Target, a DUF6508 domain-containing protein from Stenotrophomonas: MTLEPHLTREQLDCFIEYATSVLRSREAGQDVSPALEEFLAAVYAKGFVVPYDWISAYALHARDLEDAALLQSMDLDAFRRAAITHLRMDRFSEGHLKHLLQTGYFAAMAERARQLRTTLRGTP

Starting design, a 76-residue minibinder: SEEEEEELIEEIVKLLEEAGLPDEEIEEYRKMLRKLYKKFGKELLEEIKEAIKKAKKDKEKLENILEVLKKFVKRS

Predicted starting complex, target first:
Amino acid sequence: MTLEPHLTREQLDCFIEYATSVLRSREAGQDVSPALEEFLAAVYAKGFVVPYDWISAYALHARDLEDAALLQSMDLDAFRRAAITHLRMDRFSEGHLKHLLQTGYFAAMAERARQLRTTLRGTP
Amino acid sequence: SEEEEEELIEEIVKLLEEAGLPDEEIEEYRKMLRKLYKKFGKELLEEIKEAIKKAKKDKEKLENILEVLKKFVKRS
């Protein structure tokens, strides 16, 4: 059930780094669009997004996928599936990630990614 | 290309016909799929096709997938 190729520490670090930049832009009262564009470009270029039936996942589980409390129970693969779903939704539904920023879900994703990173073993 | 667009749309339409959707609804989805292809290219429609295949004859799943497609038409 784990997506392949498996998520690497470097891919997760990329997600965290660029998600943090988006959040800092928001905290500074800046227009987040440039930081979001860089976040999307970086995570796609790094290979974070792999084939996955995200349309069905969103069609069946949209409410759960926007519930920040459920992020805390996601293992690494579940987190990646949720994140891919939101990244793909944003590509085809303008403003999706901005909405998740407004609700706090985007911040919760970044925090969960940080928590999950501490469970990965691997060296640079 | 117009040939790739029409071929992909007809593949999806055939899946909807096999699931038993009425002709009137299928024609509305055909129009929607043309809009989505022009806007987003074949990538989205290929993923839509795969999602519909996995739903098979589960009418509730299919309806949920089709509702998501309406979001892409409106919010983009």

The site combines two mostly helical stretches of the target. One presents the hydrophobic W54, I55, Y58, A59 and L60 alongside the polar D53 and S56. The other contributes M89 and F92, the basic R88 and R91, and the loop residues S93 and E94. The binder meets this surface with helices 3 and 4, and with F40 from helix 2. All structures and binding effects described here are computed, and however plausible, they have not been measured.

## Step 1: A51I/V68T

A51I/V68T gives a large predicted loss relative to the starting design. Before mutation, binder A51 in helix 3 rests against target I55, and V68 in helix 4 against target Y58 and A59. The variant cannot be placed reliably, so its contacts are unknown. Isoleucine may overfill the space around the alanine, or threonine may bring a hydroxyl into a nonpolar contact. Neither mutation is kept.

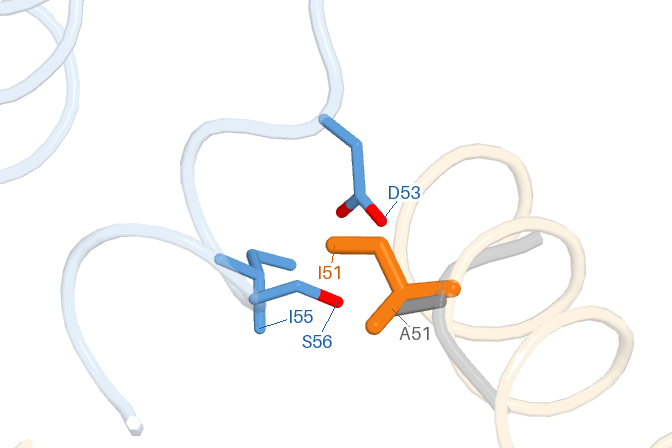
A51I near target D53, I55 and S56, with the variant laid onto the earlier pose, the old side chain in gray, the new one in orange and target residues in blue. Dashes in these pictures mark polar contacts in a single prediction; the text counts only contacts that most of the models share.

## Step 2: F40R/A51R

With F40R/A51R, predicted affinity falls sharply, and the pair is dropped. Binder F40 and A51 originally touch target F92 and I55, respectively, and no dependable binding geometry emerges once they are replaced. Long, charged side chains probably suit these hydrophobic contacts poorly, although the effects of the two cannot be separated.

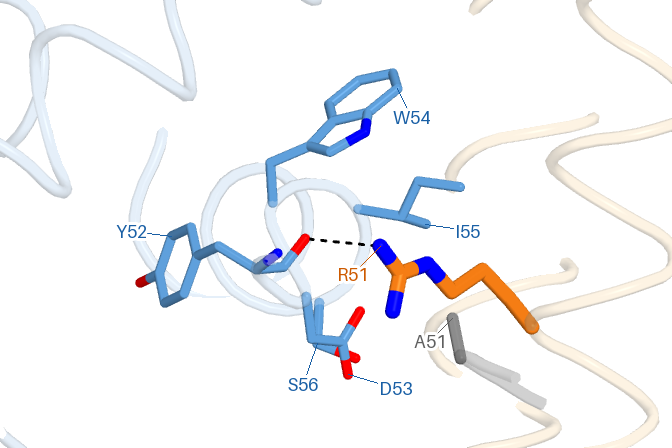
A51R beside target residues Y52 to S56.

## Step 3: F40Y

F40Y is strongly disfavored by the calculation, leaving the starting design as the running best. Both phenylalanine and tyrosine lie against target F92, so the contacts do not explain the loss. The added hydroxyl at the tip of the ring may be hard to accommodate.

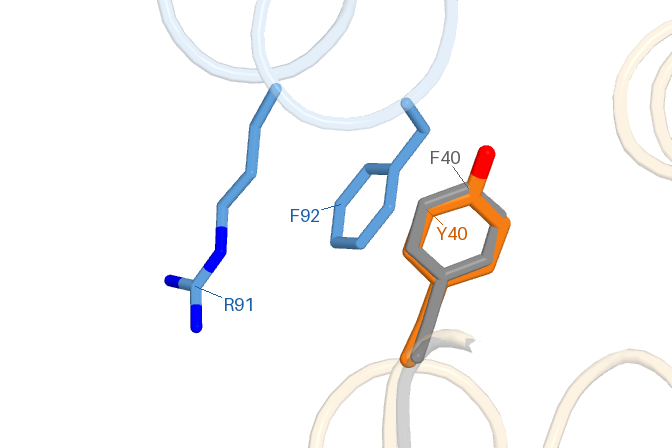
F40Y with target R91 and F92.

## Step 4: F72W

Predicted binding is greatly reduced by F72W, which is discarded. Binder F72, in helix 4, sits among target W54, M89 and F92, whereas the tryptophan variant has no well-defined placement. Since both residues are aromatic, the likely difficulty is fitting the larger indole into this hydrophobic cluster.

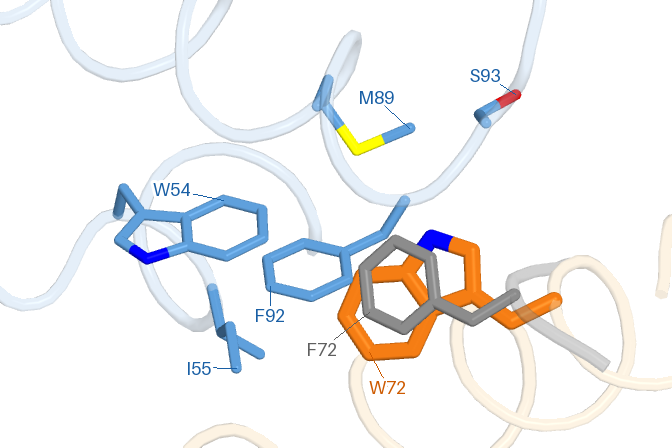
F72W among target W54, I55, M89, F92 and S93.

## Step 5: E47D/K61L

E47D/K61L yields a predicted gain and becomes the running best. In helix 3, D47 keeps the interactions of the longer glutamate: packing and a hydrogen bond with target W54, and a salt bridge with target R88. In helix 4, L61 takes over the lysine's contact with target L60. Elsewhere, binder E43 and I65 pick up target F92 and I55, respectively, while binder R75 stops packing against target S93. A shorter acid may let the helix settle closer, and leucine is a natural partner for another leucine, but either mutation could be responsible.

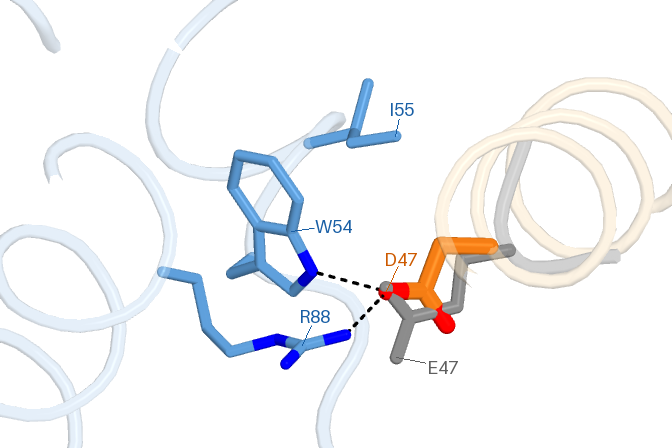
E47D with target W54, I55 and R88.

## Step 6: K54S

Predicted affinity rises with K54S, and the mutation is carried forward. The binder's lysine, in helix 3, lies along target D53 and forms a salt bridge with it. Serine instead hydrogen-bonds to both D53 and S56 of the target. A short hydroxyl side chain may engage this polar edge at less cost in flexibility than a long lysine does.

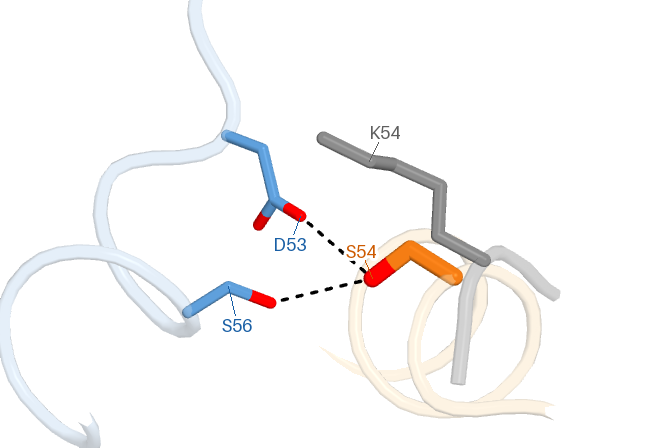
K54S with target D53 and S56.

## Step 7: N64K/F72I

N64K/F72I outperforms the running best in silico, and both helix 4 mutations are adopted. Binder K64 touches target A59, as the asparagine does. Binder I72 retains target M89 and F92 but no longer reaches W54. An aromatic ring is thus dispensable here, and a compact aliphatic group may fit better, though the gain cannot be assigned to one mutation.

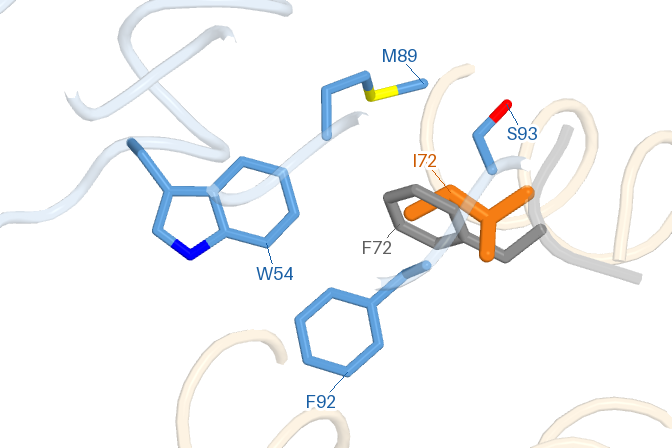
F72I among target W54, M89, F92 and S93.

## Step 8: S54V/I72V

S54V/I72V produces a predicted loss and is not retained. Lacking a hydroxyl, binder V54 gives up the hydrogen bonds to target D53 and S56 and finds no lasting replacement. V72 loses target M89 and only grazes F92. Binder K71 also loses its hydrogen bond to target Y58 and its contact with M89, and binder R75 its packing with target S93, although binder I65 gains target S56. Both the missing polar bonds and the shorter hydrophobic reach plausibly contribute.

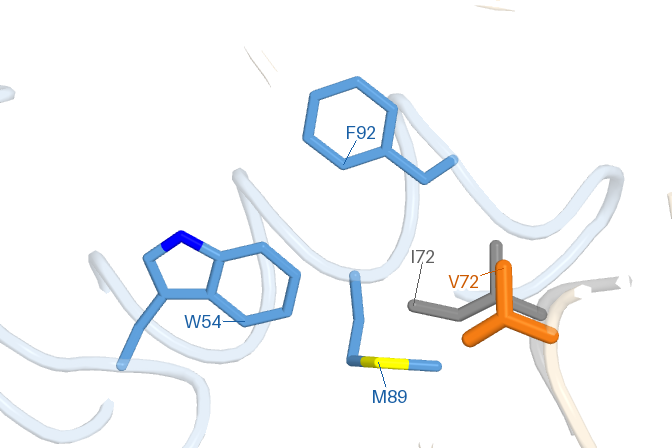
I72V with target W54, M89 and F92.

## Step 9: E43R/E50N

The calculation disfavors E43R/E50N, so the running best stands. Binder E43, in helix 3, forms salt bridges with target R88 and R91 and leans on F92. Arginine instead brings a positive charge close to R88, and binder D47 loses both its salt bridge to that residue and its packing with target W54. E50N removes only a marginal contact with target D53. Charge repulsion is the likelier cause, though it is not isolated.

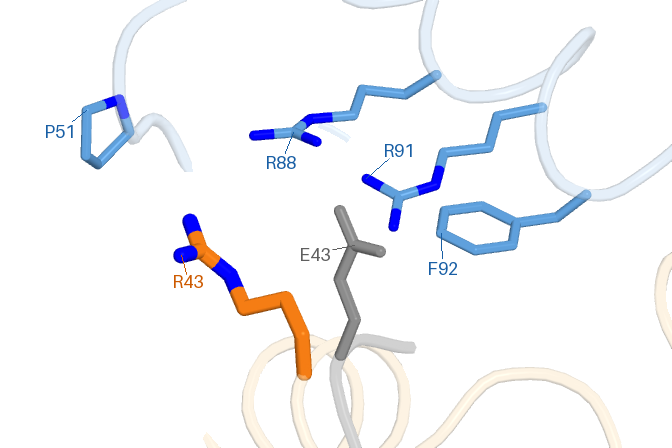
E43R near target R88, R91 and F92.

## Step 10: F40H

F40H leaves predicted binding essentially unchanged and is not adopted. Histidine lies against target F92 just as phenylalanine does. A smaller, more polar ring appears adequate, which suggests that the loss with tyrosine reflects its length or hydroxyl placement more than polarity as such.

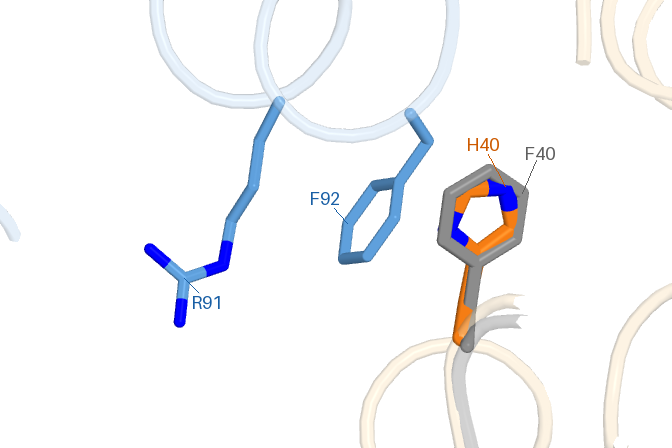
F40H with target R91 and F92.

## Step 11: D47I/L61I

D47I/L61I underperforms in silico by a wide margin and is set aside. Binder I47 touches target W54 and I55 but can form neither the hydrogen bond to W54 nor the salt bridge to R88. Binder E43 also loses target F92, and binder S54 its hydrogen bond to target D53. Because I61 still meets target L60, the contacts point toward removal of the carboxylate as the main cost.

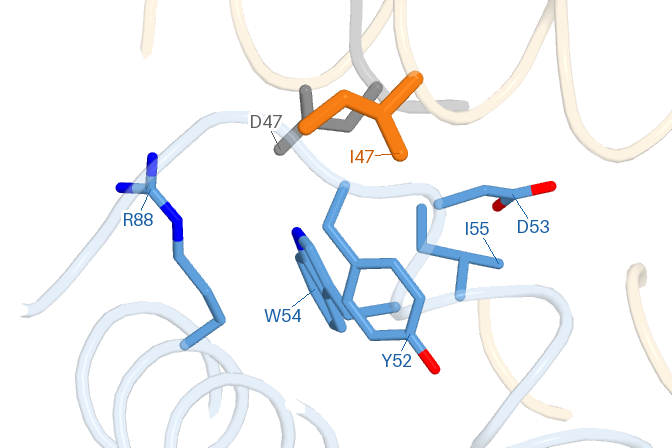
D47I near target W54, I55 and R88.

## Step 12: F40H/E43W

Predicted affinity falls with F40H/E43W, and neither mutation is kept. Binder H40 maintains contact with target F92, but W43 makes no persistent contact, forfeiting the salt bridges to target R88 and R91. The bridge from binder D47 to R88 disappears too. As F40H alone is neutral, E43W probably accounts for the loss, with aromatic bulk a poor substitute for negative charge.

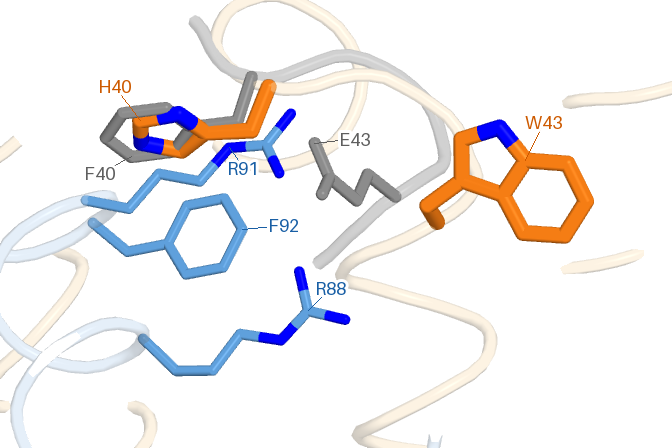
E43W and F40H with target R88, R91 and F92.

## Step 13: F40H/K71F

F40H/K71F performs about as well as the running best in silico and does not replace it. Binder H40 stays against target F92 and adds a hydrogen bond to its backbone, while binder R75 gains one to the backbone of target E94. In helix 4, F71 preserves the lysine's contact with target M89 but not its hydrogen bond to Y58. These changes may offset one another, or each may matter little.

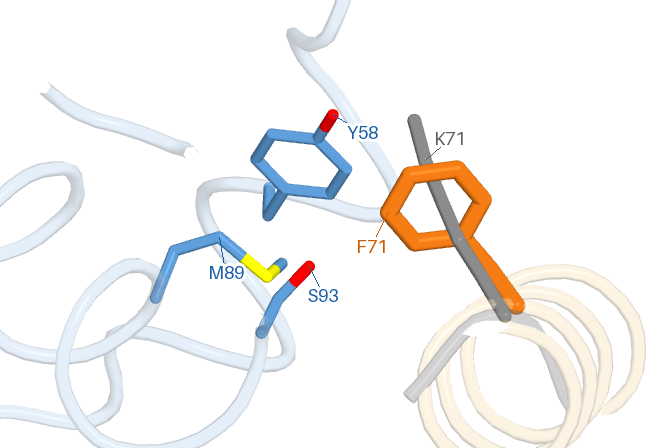
K71F with target Y58, M89 and S93.

## Step 14: L44Y

L44Y brings a large predicted loss and is rejected. Like leucine, tyrosine at this helix 3 position contacts target W54 and F92. Around it, however, binder E43 loses target F92 and binder K71 loses target Y58 and M89, while binder I65 gains target S56. The larger ring may act as a wedge that disturbs the fit elsewhere.

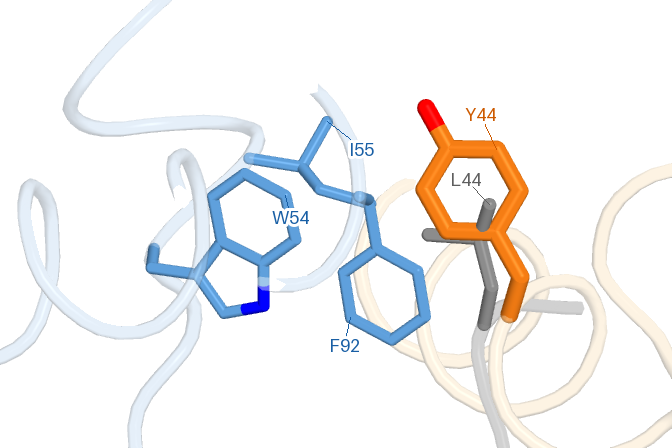
L44Y among target W54, I55 and F92.

## Step 15: L61I

With L61I, predicted affinity holds roughly level, and the binder keeps its leucine. Either isomer supplies a nonpolar contact with target L60, so branching seems unimportant here. This strengthens the inference that D47I drives the loss in step 11.

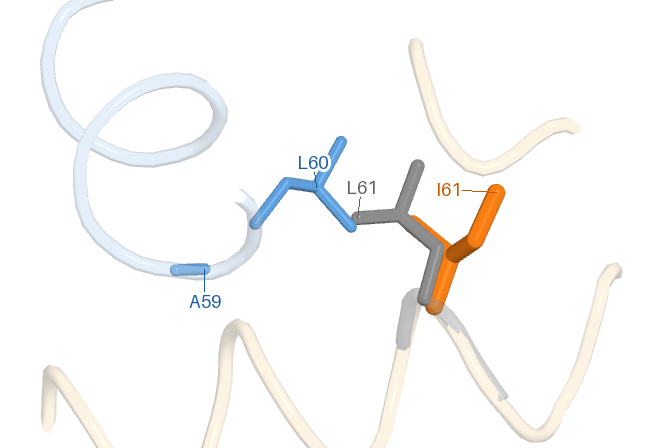
L61I beside target A59 and L60.

## Step 16: D47N/I72T

D47N/I72T sharply reduces predicted binding and is not carried forward. The binder shifts on the target. Its N47 leaves target W54 and R88, instead touching target L60, H61 and R63 and hydrogen-bonding to the backbone of A62, R63 and D64. Binder T72 leaves target M89 and F92 and merely brushes L60. Binder E43, I48 and S54 lose their interactions with target R91, I55 and S56, respectively. Removing a charge and a hydrophobic anchor together probably destabilizes the original arrangement, and the new contacts do not compensate.

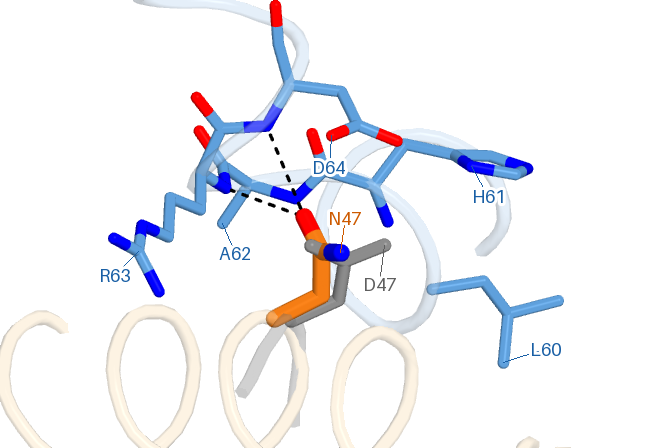
D47N near target residues L60 to D64, with the old binder laid onto the new pose.

## Step 17: F40G/K71I

The calculation is largely indifferent to F40G/K71I, and the running best stays. Binder G40 and I71 make only glancing contact with target F92 and M89, respectively, and the hydrogen bond to target Y58 is gone. Meanwhile, binder L69 gains target I55 and binder I72 gains target W54. Neither replaced side chain appears essential, although the new packing may conceal a cost.

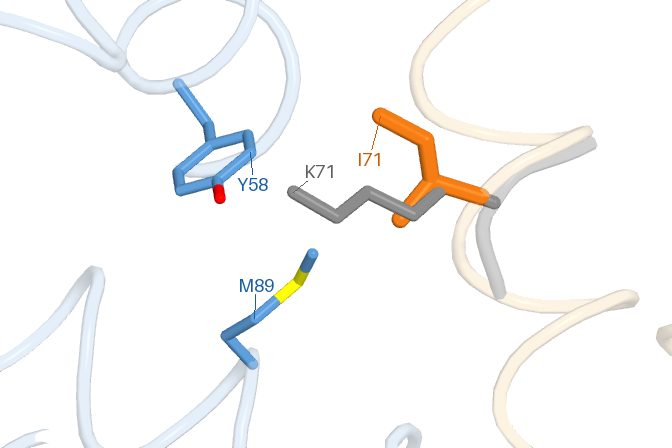
K71I with target Y58 and M89.

## Step 18: L44I

L44I gives no clear predicted gain or loss and is not adopted. The binder's isoleucine preserves the contacts with target W54 and F92, and binder R75 gains a main-chain hydrogen bond with target E94. Together with L44Y, this suggests that position 44 accepts a change in aliphatic shape more readily than a large, polar ring.

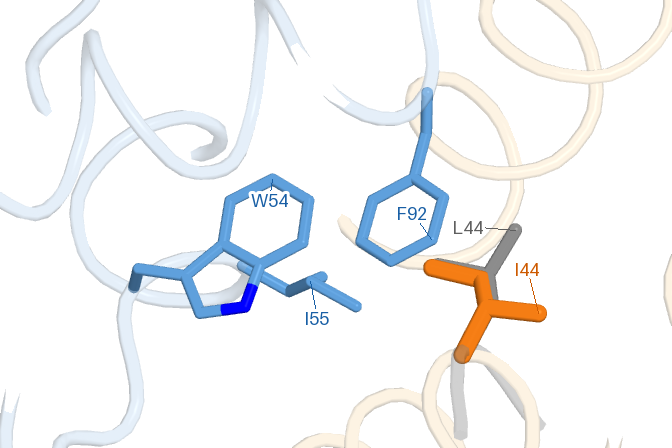
L44I among target W54, I55 and F92.

## The final design and the target's preferences

The best design overall is the one reached in step 7, E47D/K54S/K61L/N64K/F72I, with a large predicted gain over the start.

Final sequence: SEEEEEELIEEIVKLLEEAGLPDEEIEEYRKMLRKLYKKFGKELLEDIKEAIKSAKKDKELLEKILEVLKKIVKRS

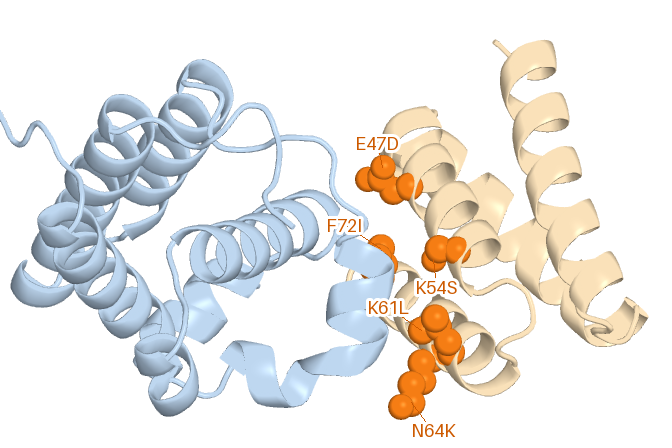
The whole final complex, with the target in pale blue, the binder in pale orange and the side chains that differ from the start as orange spheres.

The predictions favor acidic side chains facing the target's arginines. Binder E43 pairs with target R88 and R91, and binder D47 pairs with R88 while hydrogen-bonding to target W54. Every variant that removes either acid is disfavored, although each carries a second mutation. At binder position 54, a small hydrogen-bonding serine is preferred to lysine beside target D53 and S56.

At the hydrophobic center, the predictions favor moderately sized aliphatic residues: leucine or isoleucine at binder position 44 against target W54 and F92, and isoleucine at 72 against target M89 and F92. Binder I48, A51 and V68 cover target I55, and leucine or isoleucine at 61 meets target L60. Binder K64 rests on target A59 and binder R75 hydrogen-bonds to target S93, but their individual contributions are untested. Binder positions 40 and 71 are more permissive.

The clearest changes to avoid, by these calculations, are enlargements to tyrosine at 40 or 44 and to tryptophan at 72. Paired mutations also argue, less directly, against bulky residues at 51, valine at 54, threonine at 68, and valine or threonine at 72. Overall, the modelled interface favors a closely fitted nonpolar center, flanked by acids toward the target's R88 and R91 and by a small polar residue toward its D53 and S56.